Scientist: The target is a bacterial methylated-DNA-[protein]-cysteine S-methyltransferase DNA binding domain-containing protein.

Target sequence: MKGTTYGERVVEIARAIPAGRVVTYGDICKAAGGAPMAAQGVSGILGRAYEKGITDIPWHRIVYANGKVWLSEAYAAERLRLYKKEGIALDSKNRIVNFEDIRGF

Starting binder: MIEEFERFLESFDEDELDQANHMLPDLYQMARRATSRRERRRLRRLIRRFQRAIREIIRRIARR

Every structure and effect here is computed by prediction, not measured.

How do the binder mutations E4L, H22F and Q29R change binding?

Colleague: They boost predicted binding, and this variant becomes the parent sequence. In the binder's second helix, Phe22 inherits histidine's place among target Tyr25, Ile62, Val63, Tyr64 and Trp70, a hydrophobic patch that should suit it. Arg29 keeps glutamine's aromatic neighbors and adds a salt bridge to target Glu78. Leu4, in the first helix, makes no lasting contact. No mutation can be credited individually.

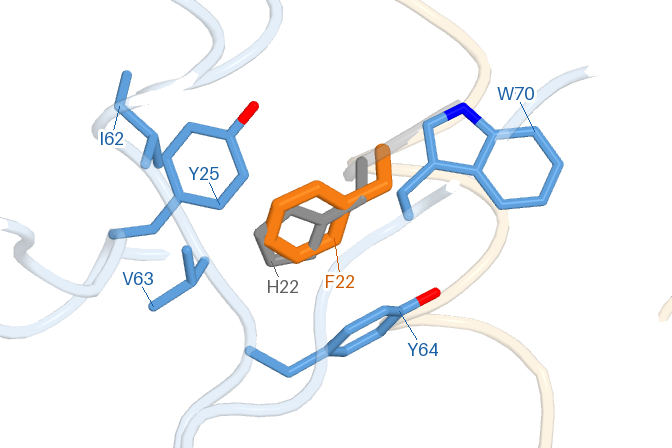
H22F beside target Tyr25, Ile62, Val63, Tyr64 and Trp70, with the old side chain gray, the new one orange and target residues blue. Only one of the repeated predictions is pictured each time, with dashes for its possible hydrogen bonds; the text counts only contacts that most of the models share.

Scientist: Any binding penalty from R29M?

Colleague: None; it's a predicted bonus, and we carry it forward. Methionine stays against target Tyr50 and Tyr75 but gives up Trp59 and the Glu78 salt bridge, so that bridge appears dispensable. Binder Asp18 and Asn21 gain hydrogen bonds to target Gln40, though the contacts don't clearly explain the improvement.

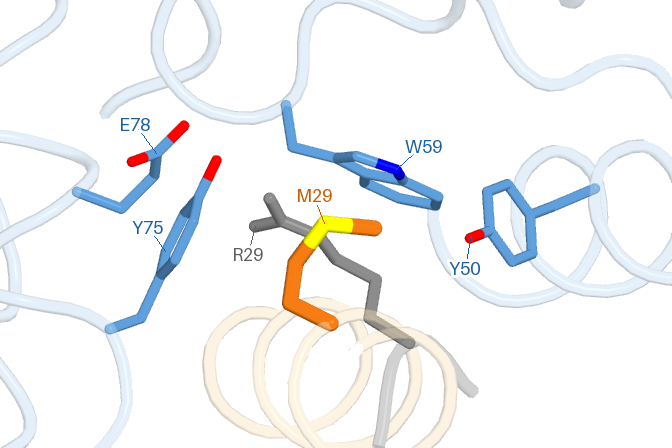
R29M with target Tyr50, Trp59, Tyr75 and Glu78.

Scientist: Can M1I, L17K and M30F be regarded as beneficial?

Colleague: No, they are predicted to be highly detrimental, leaving no reliable binding pose. In the parent sequence, terminal Met1 touches target Glu73 and Ala74, Leu17 meets target Gln40, and Met30 meets target Ala74. Branching, charge or bulk could each disturb those fits.

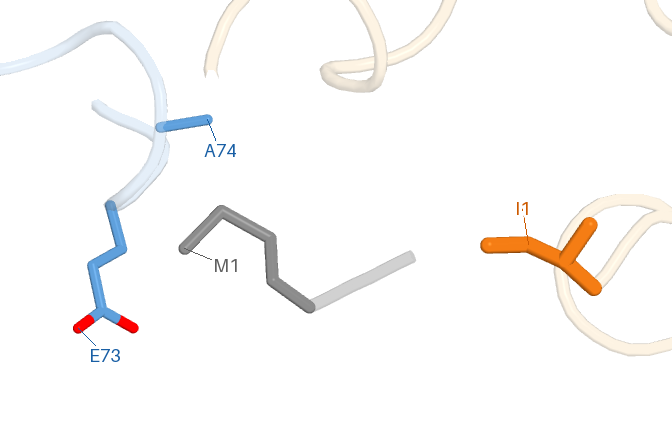
M1I overlaid on the earlier design's pose, near target Glu73 and Ala74.

Scientist: Are M1Q, Y28D and R33M tolerated without loss of affinity?

Colleague: No, predicted affinity falls sharply, and the binder's placement is uncertain. Binder Tyr28 lies along target Gly47, Tyr50 and Glu51, hydrogen-bonding to Glu51 and the Gly47 backbone. Aspartate would remove the ring and bring negative charge near Glu51. That is only one suspect, since Met1 is replaced too, as is Arg33, which bonds to the target's Ala74 backbone.

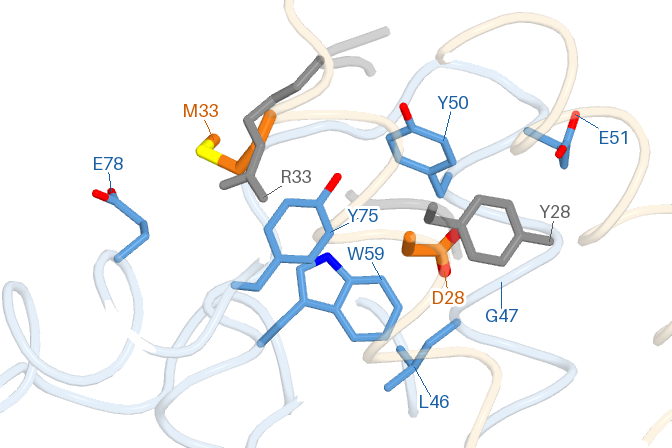
Y28D and R33M with target Gly47, Tyr50, Glu51, Tyr75 and Glu78.

Scientist: What does R32L do to binding?

Colleague: It severely erodes predicted binding, and no trustworthy pose emerges. Arg32, in the second helix, only grazes target Tyr50 in this parent sequence, so its contacts don't explain so large a loss.

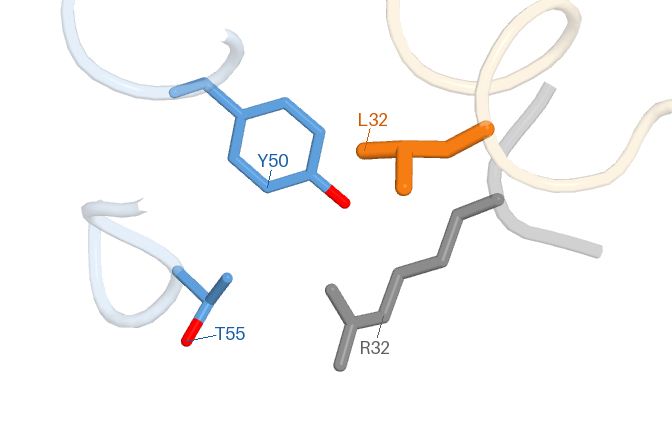
R32L near target Tyr50 and Thr55.

Scientist: Is there a penalty for M1Y, L17Q and R55Y?

Colleague: Yes, a heavy predicted one, without a credible pose. Replacing Arg55 in the binder's third helix removes a like charge near target Arg48, which might seem helpful. But Met1 and Leu17, which touch target Glu73, Ala74 and Gln40, also change, so the effects can't be separated.

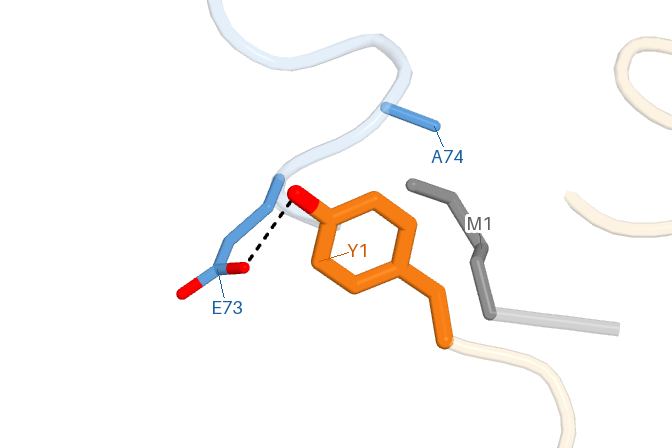
M1Y beside target Glu73 and Ala74.

Scientist: Is L24T beneficial for engaging the target?

Colleague: No, it is strongly detrimental in the prediction. Threonine still touches target Ser43, but binder Tyr28 and Gln51 lose hydrogen bonds to the target backbone at Gly47 and Gly44. A shorter, beta-branched residue may support the second helix less well than leucine.

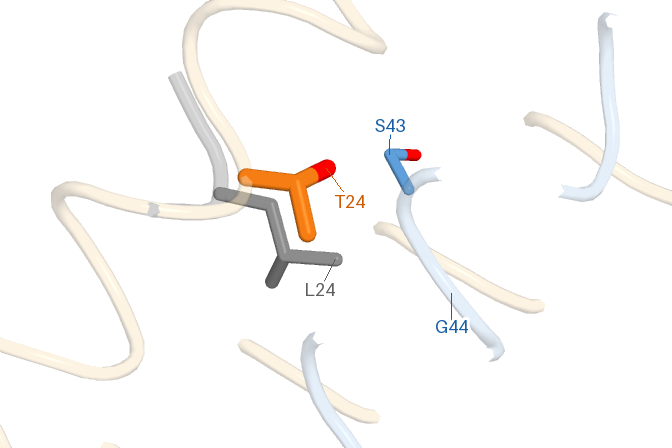
L24T next to target Ser43 and Gly44.

Scientist: Does affinity survive D18E, M29R and I58A?

Colleague: Yes, predicted affinity even improves, making this the parent sequence. Asp18 bonded to target Gln40, whereas the longer Glu18 reaches target Tyr64 and hydrogen-bonds to the Ala65 backbone. Arg29 recovers target Trp59 and the Glu78 bridge, and Ala58, in the third helix, still touches target Gln40. Binder Phe22 also gains a backbone hydrogen bond to target Trp70. Since methionine beat arginine earlier, the gain may come from the other mutations or the combination.

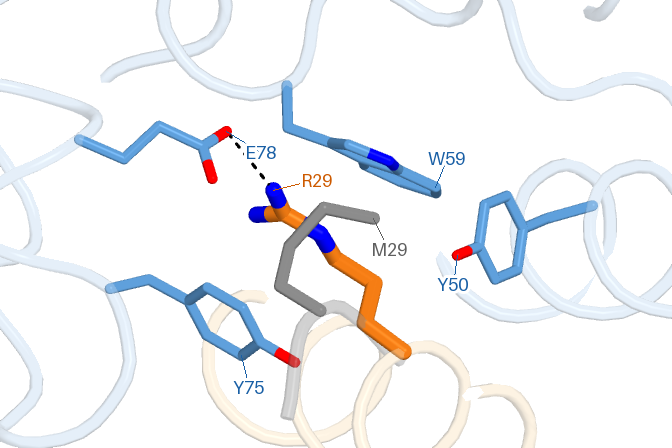
M29R among target Tyr50, Trp59, Tyr75 and Glu78.

Scientist: How is binding affected by M1H, E18F and R29F?

Colleague: Predicted binding drops steeply. Phe18 keeps target Tyr64 but cannot hydrogen-bond to Ala65. Phe29 leaves target Tyr50 and Trp59 for Ala74, staying near Tyr75 and Glu78 without a salt bridge. His1 merely brushes target Glu73. The lost polar contacts are plausible causes.

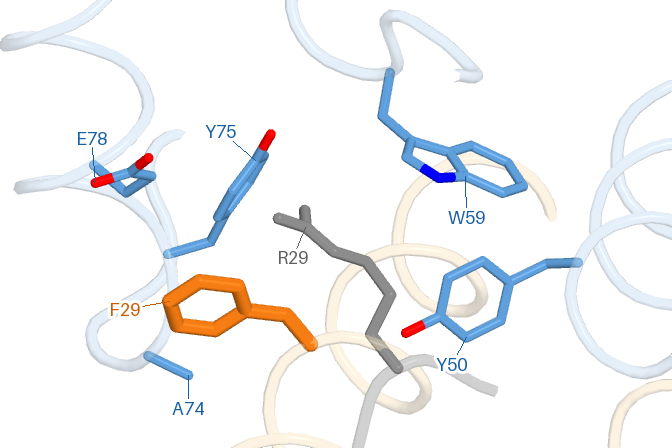
R29F with target Tyr50, Trp59, Ala74, Tyr75 and Glu78.

Scientist: Any cost to Q19I, M23Y and A62L?

Colleague: Yes, a large predicted cost, and the pose becomes unreliable. Binder Gln19 and Met23 both rest against target Trp70, while Ala62, in the third helix, touches target Met37. Branched or bulkier replacements might crowd either spot.

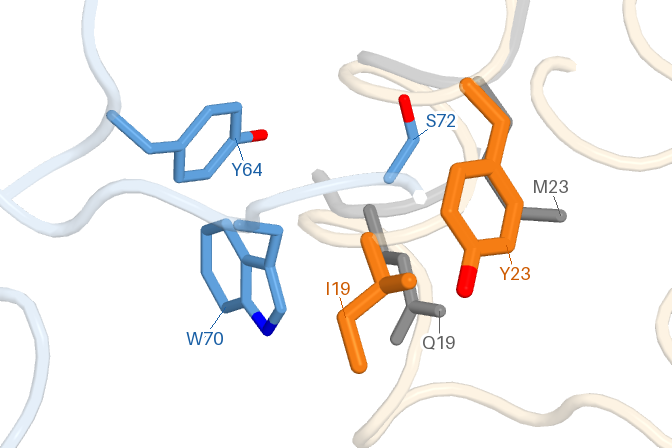
Q19I and M23Y near target Tyr64, Trp70 and Ser72.

Scientist: Would you call L17F beneficial?

Colleague: No, it is predicted to be very detrimental. Phenylalanine touches target Gln40 as leucine did, but binder Asn21, a helical turn away, loses its hydrogen bond to that glutamine. The ring may disturb this polar pairing.

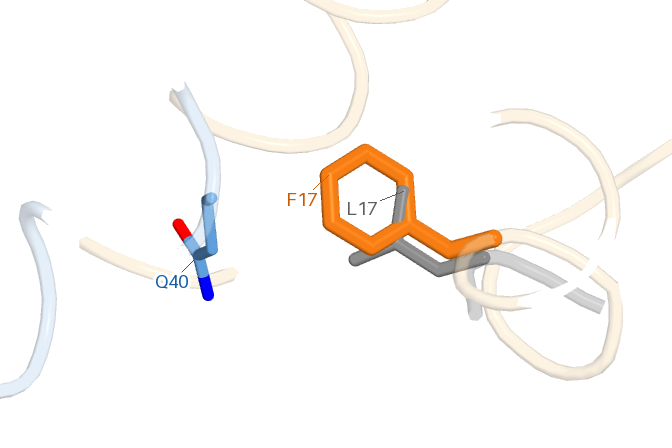
L17F beside target Gln40.

Scientist: Are L24F, D26E and Q51R tolerated?

Colleague: No, much of the predicted affinity is lost. Glu26 lacks aspartate's hydrogen bonds to target Trp70 and Ser72, perhaps because it is too long. Arg51 puts positive charge near target Arg48, which glutamine only skimmed. Phe24 extends from target Ser43 to Gly44, but that extra contact doesn't rescue the variant.

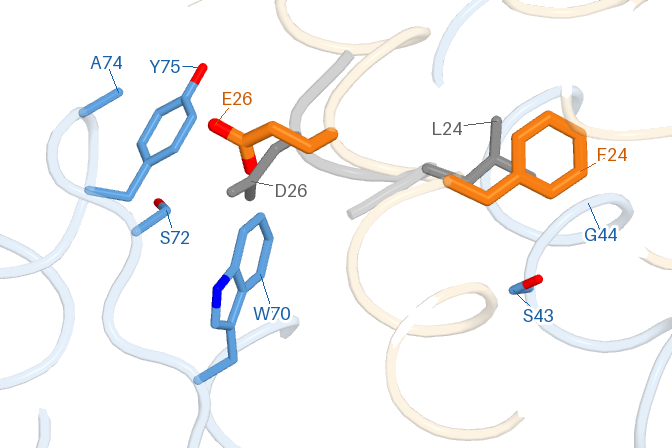
D26E and L24F with target Ser43, Gly44, Trp70, Ser72 and Tyr75.

Scientist: How do D26N, R32Y and A62V alter binding?

Colleague: They greatly erode predicted binding. Asn26 keeps the hydrogen bond to target Ser72 but loses Trp70. Tyr32 spreads across target Tyr50, Glu51 and Thr55, yet lacks the bond arginine makes to the Tyr50 backbone in this parent sequence. Val62 still meets target Met37. Broader contact may not compensate for specific hydrogen bonds.

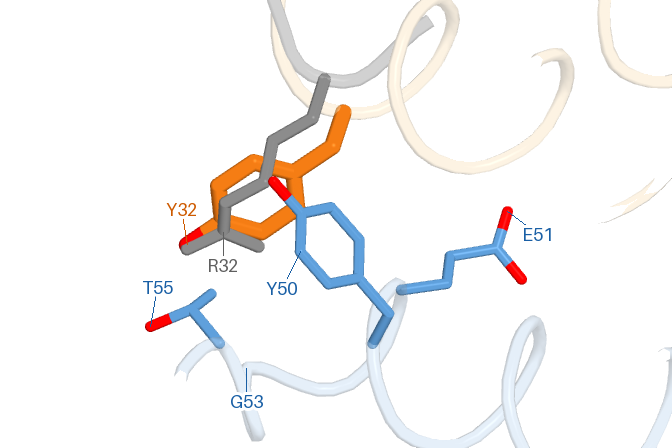
R32Y near target Tyr50, Glu51, Gly53 and Thr55.

Scientist: Do E18Q, F22I and R32Q carry a penalty?

Colleague: Yes, a large one is predicted. Gln18 preserves glutamate's contacts, making the others likelier causes. Ile22 loses target Ile62 and the hydrogen bond to Trp70, while Gln32 loses the bond to the target's Tyr50 backbone. Binder Asn21 also parts from target Tyr25, suggesting that isoleucine seats the helix less well.

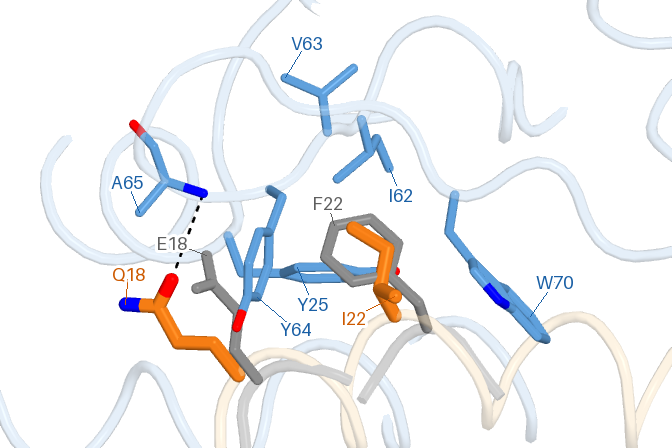
F22I and E18Q with target Tyr25, Ile62, Val63, Tyr64, Ala65 and Trp70.

Scientist: Does Q19L help engage the target?

Colleague: No, it is detrimental in the prediction, though less severely than the other losses. Leucine touches target Trp70 just as glutamine does, so the contacts offer no explanation.

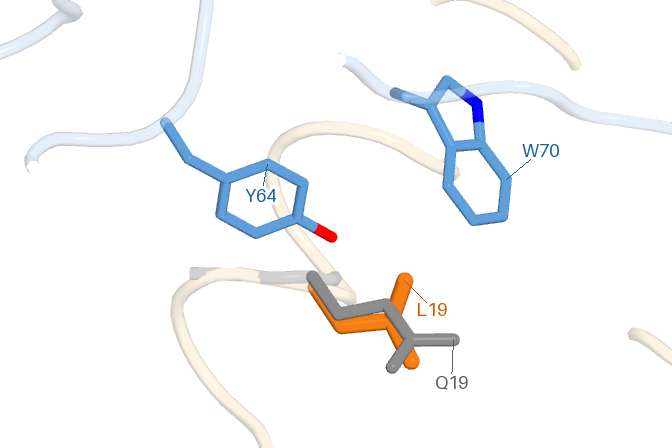
Q19L near target Tyr64 and Trp70.

Scientist: Is E18Y tolerated without loss of affinity?

Colleague: No, predicted affinity plunges. Tyrosine retains target Tyr64 but loses the hydrogen bond to the Ala65 backbone, as phenylalanine did. That suggests this position benefits from a flexible side chain able to accept the bond.

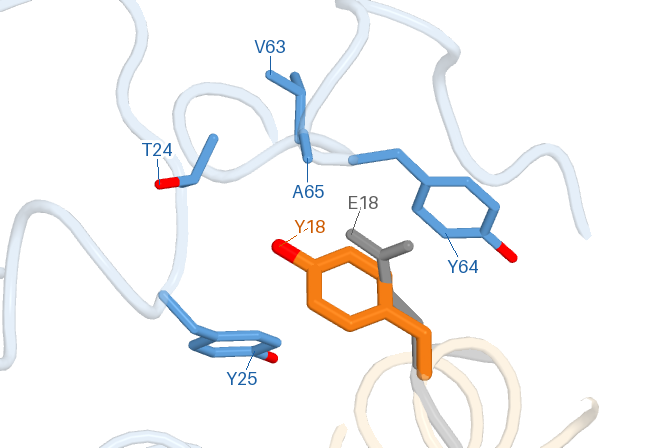
E18Y with target Thr24, Tyr25, Val63, Tyr64 and Ala65.

Scientist: Which design comes out best?

Colleague: The one carrying E4L, D18E, H22F, Q29R and I58A. It has a confidently modelled interface and is predicted to bind far better than the starting binder.

Final binder: MIELFERFLESFDEDELEQANFMLPDLYRMARRATSRRERRRLRRLIRRFQRAIREIARRIARR

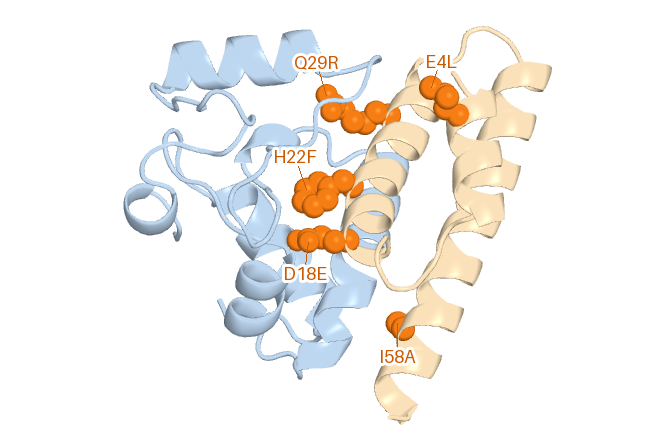
The final complex, with the target pale blue, the binder pale orange and side chains differing from the start as orange spheres.

Scientist: What does this target want from a binder?

Colleague: The predictions favor an interface carried by the binder's second helix, mixing hydrophobic contact with well-placed hydrogen bonds. The best design sets Phe22 in the target's patch around Tyr25, Tyr64 and Trp70. Around it, binder Glu18 bonds to the target's Ala65 backbone, Asn21 to target Gln40 and Ser43, and Asp26 to target Trp70 and Ser72. Further along, binder Tyr28 covers target Gly47 and Glu51, and a long, flexible arginine or methionine at 29 lies against target Tyr50 and Tyr75.

Single mutations support keeping the binder's Leu17, Glu18, Gln19, Leu24 and Arg32. They argue against aromatic rings at 17 and 18, threonine at 24, and leucine at 19 or 32. The case for Phe22, Asp26 and Tyr28, and against positive charge at binder position 51 near target Arg48, is more tentative because it rests on combined mutations. Above all, the predictions discourage trading the binder's polar contacts for hydrophobic bulk around the edge of the target's aromatic patch.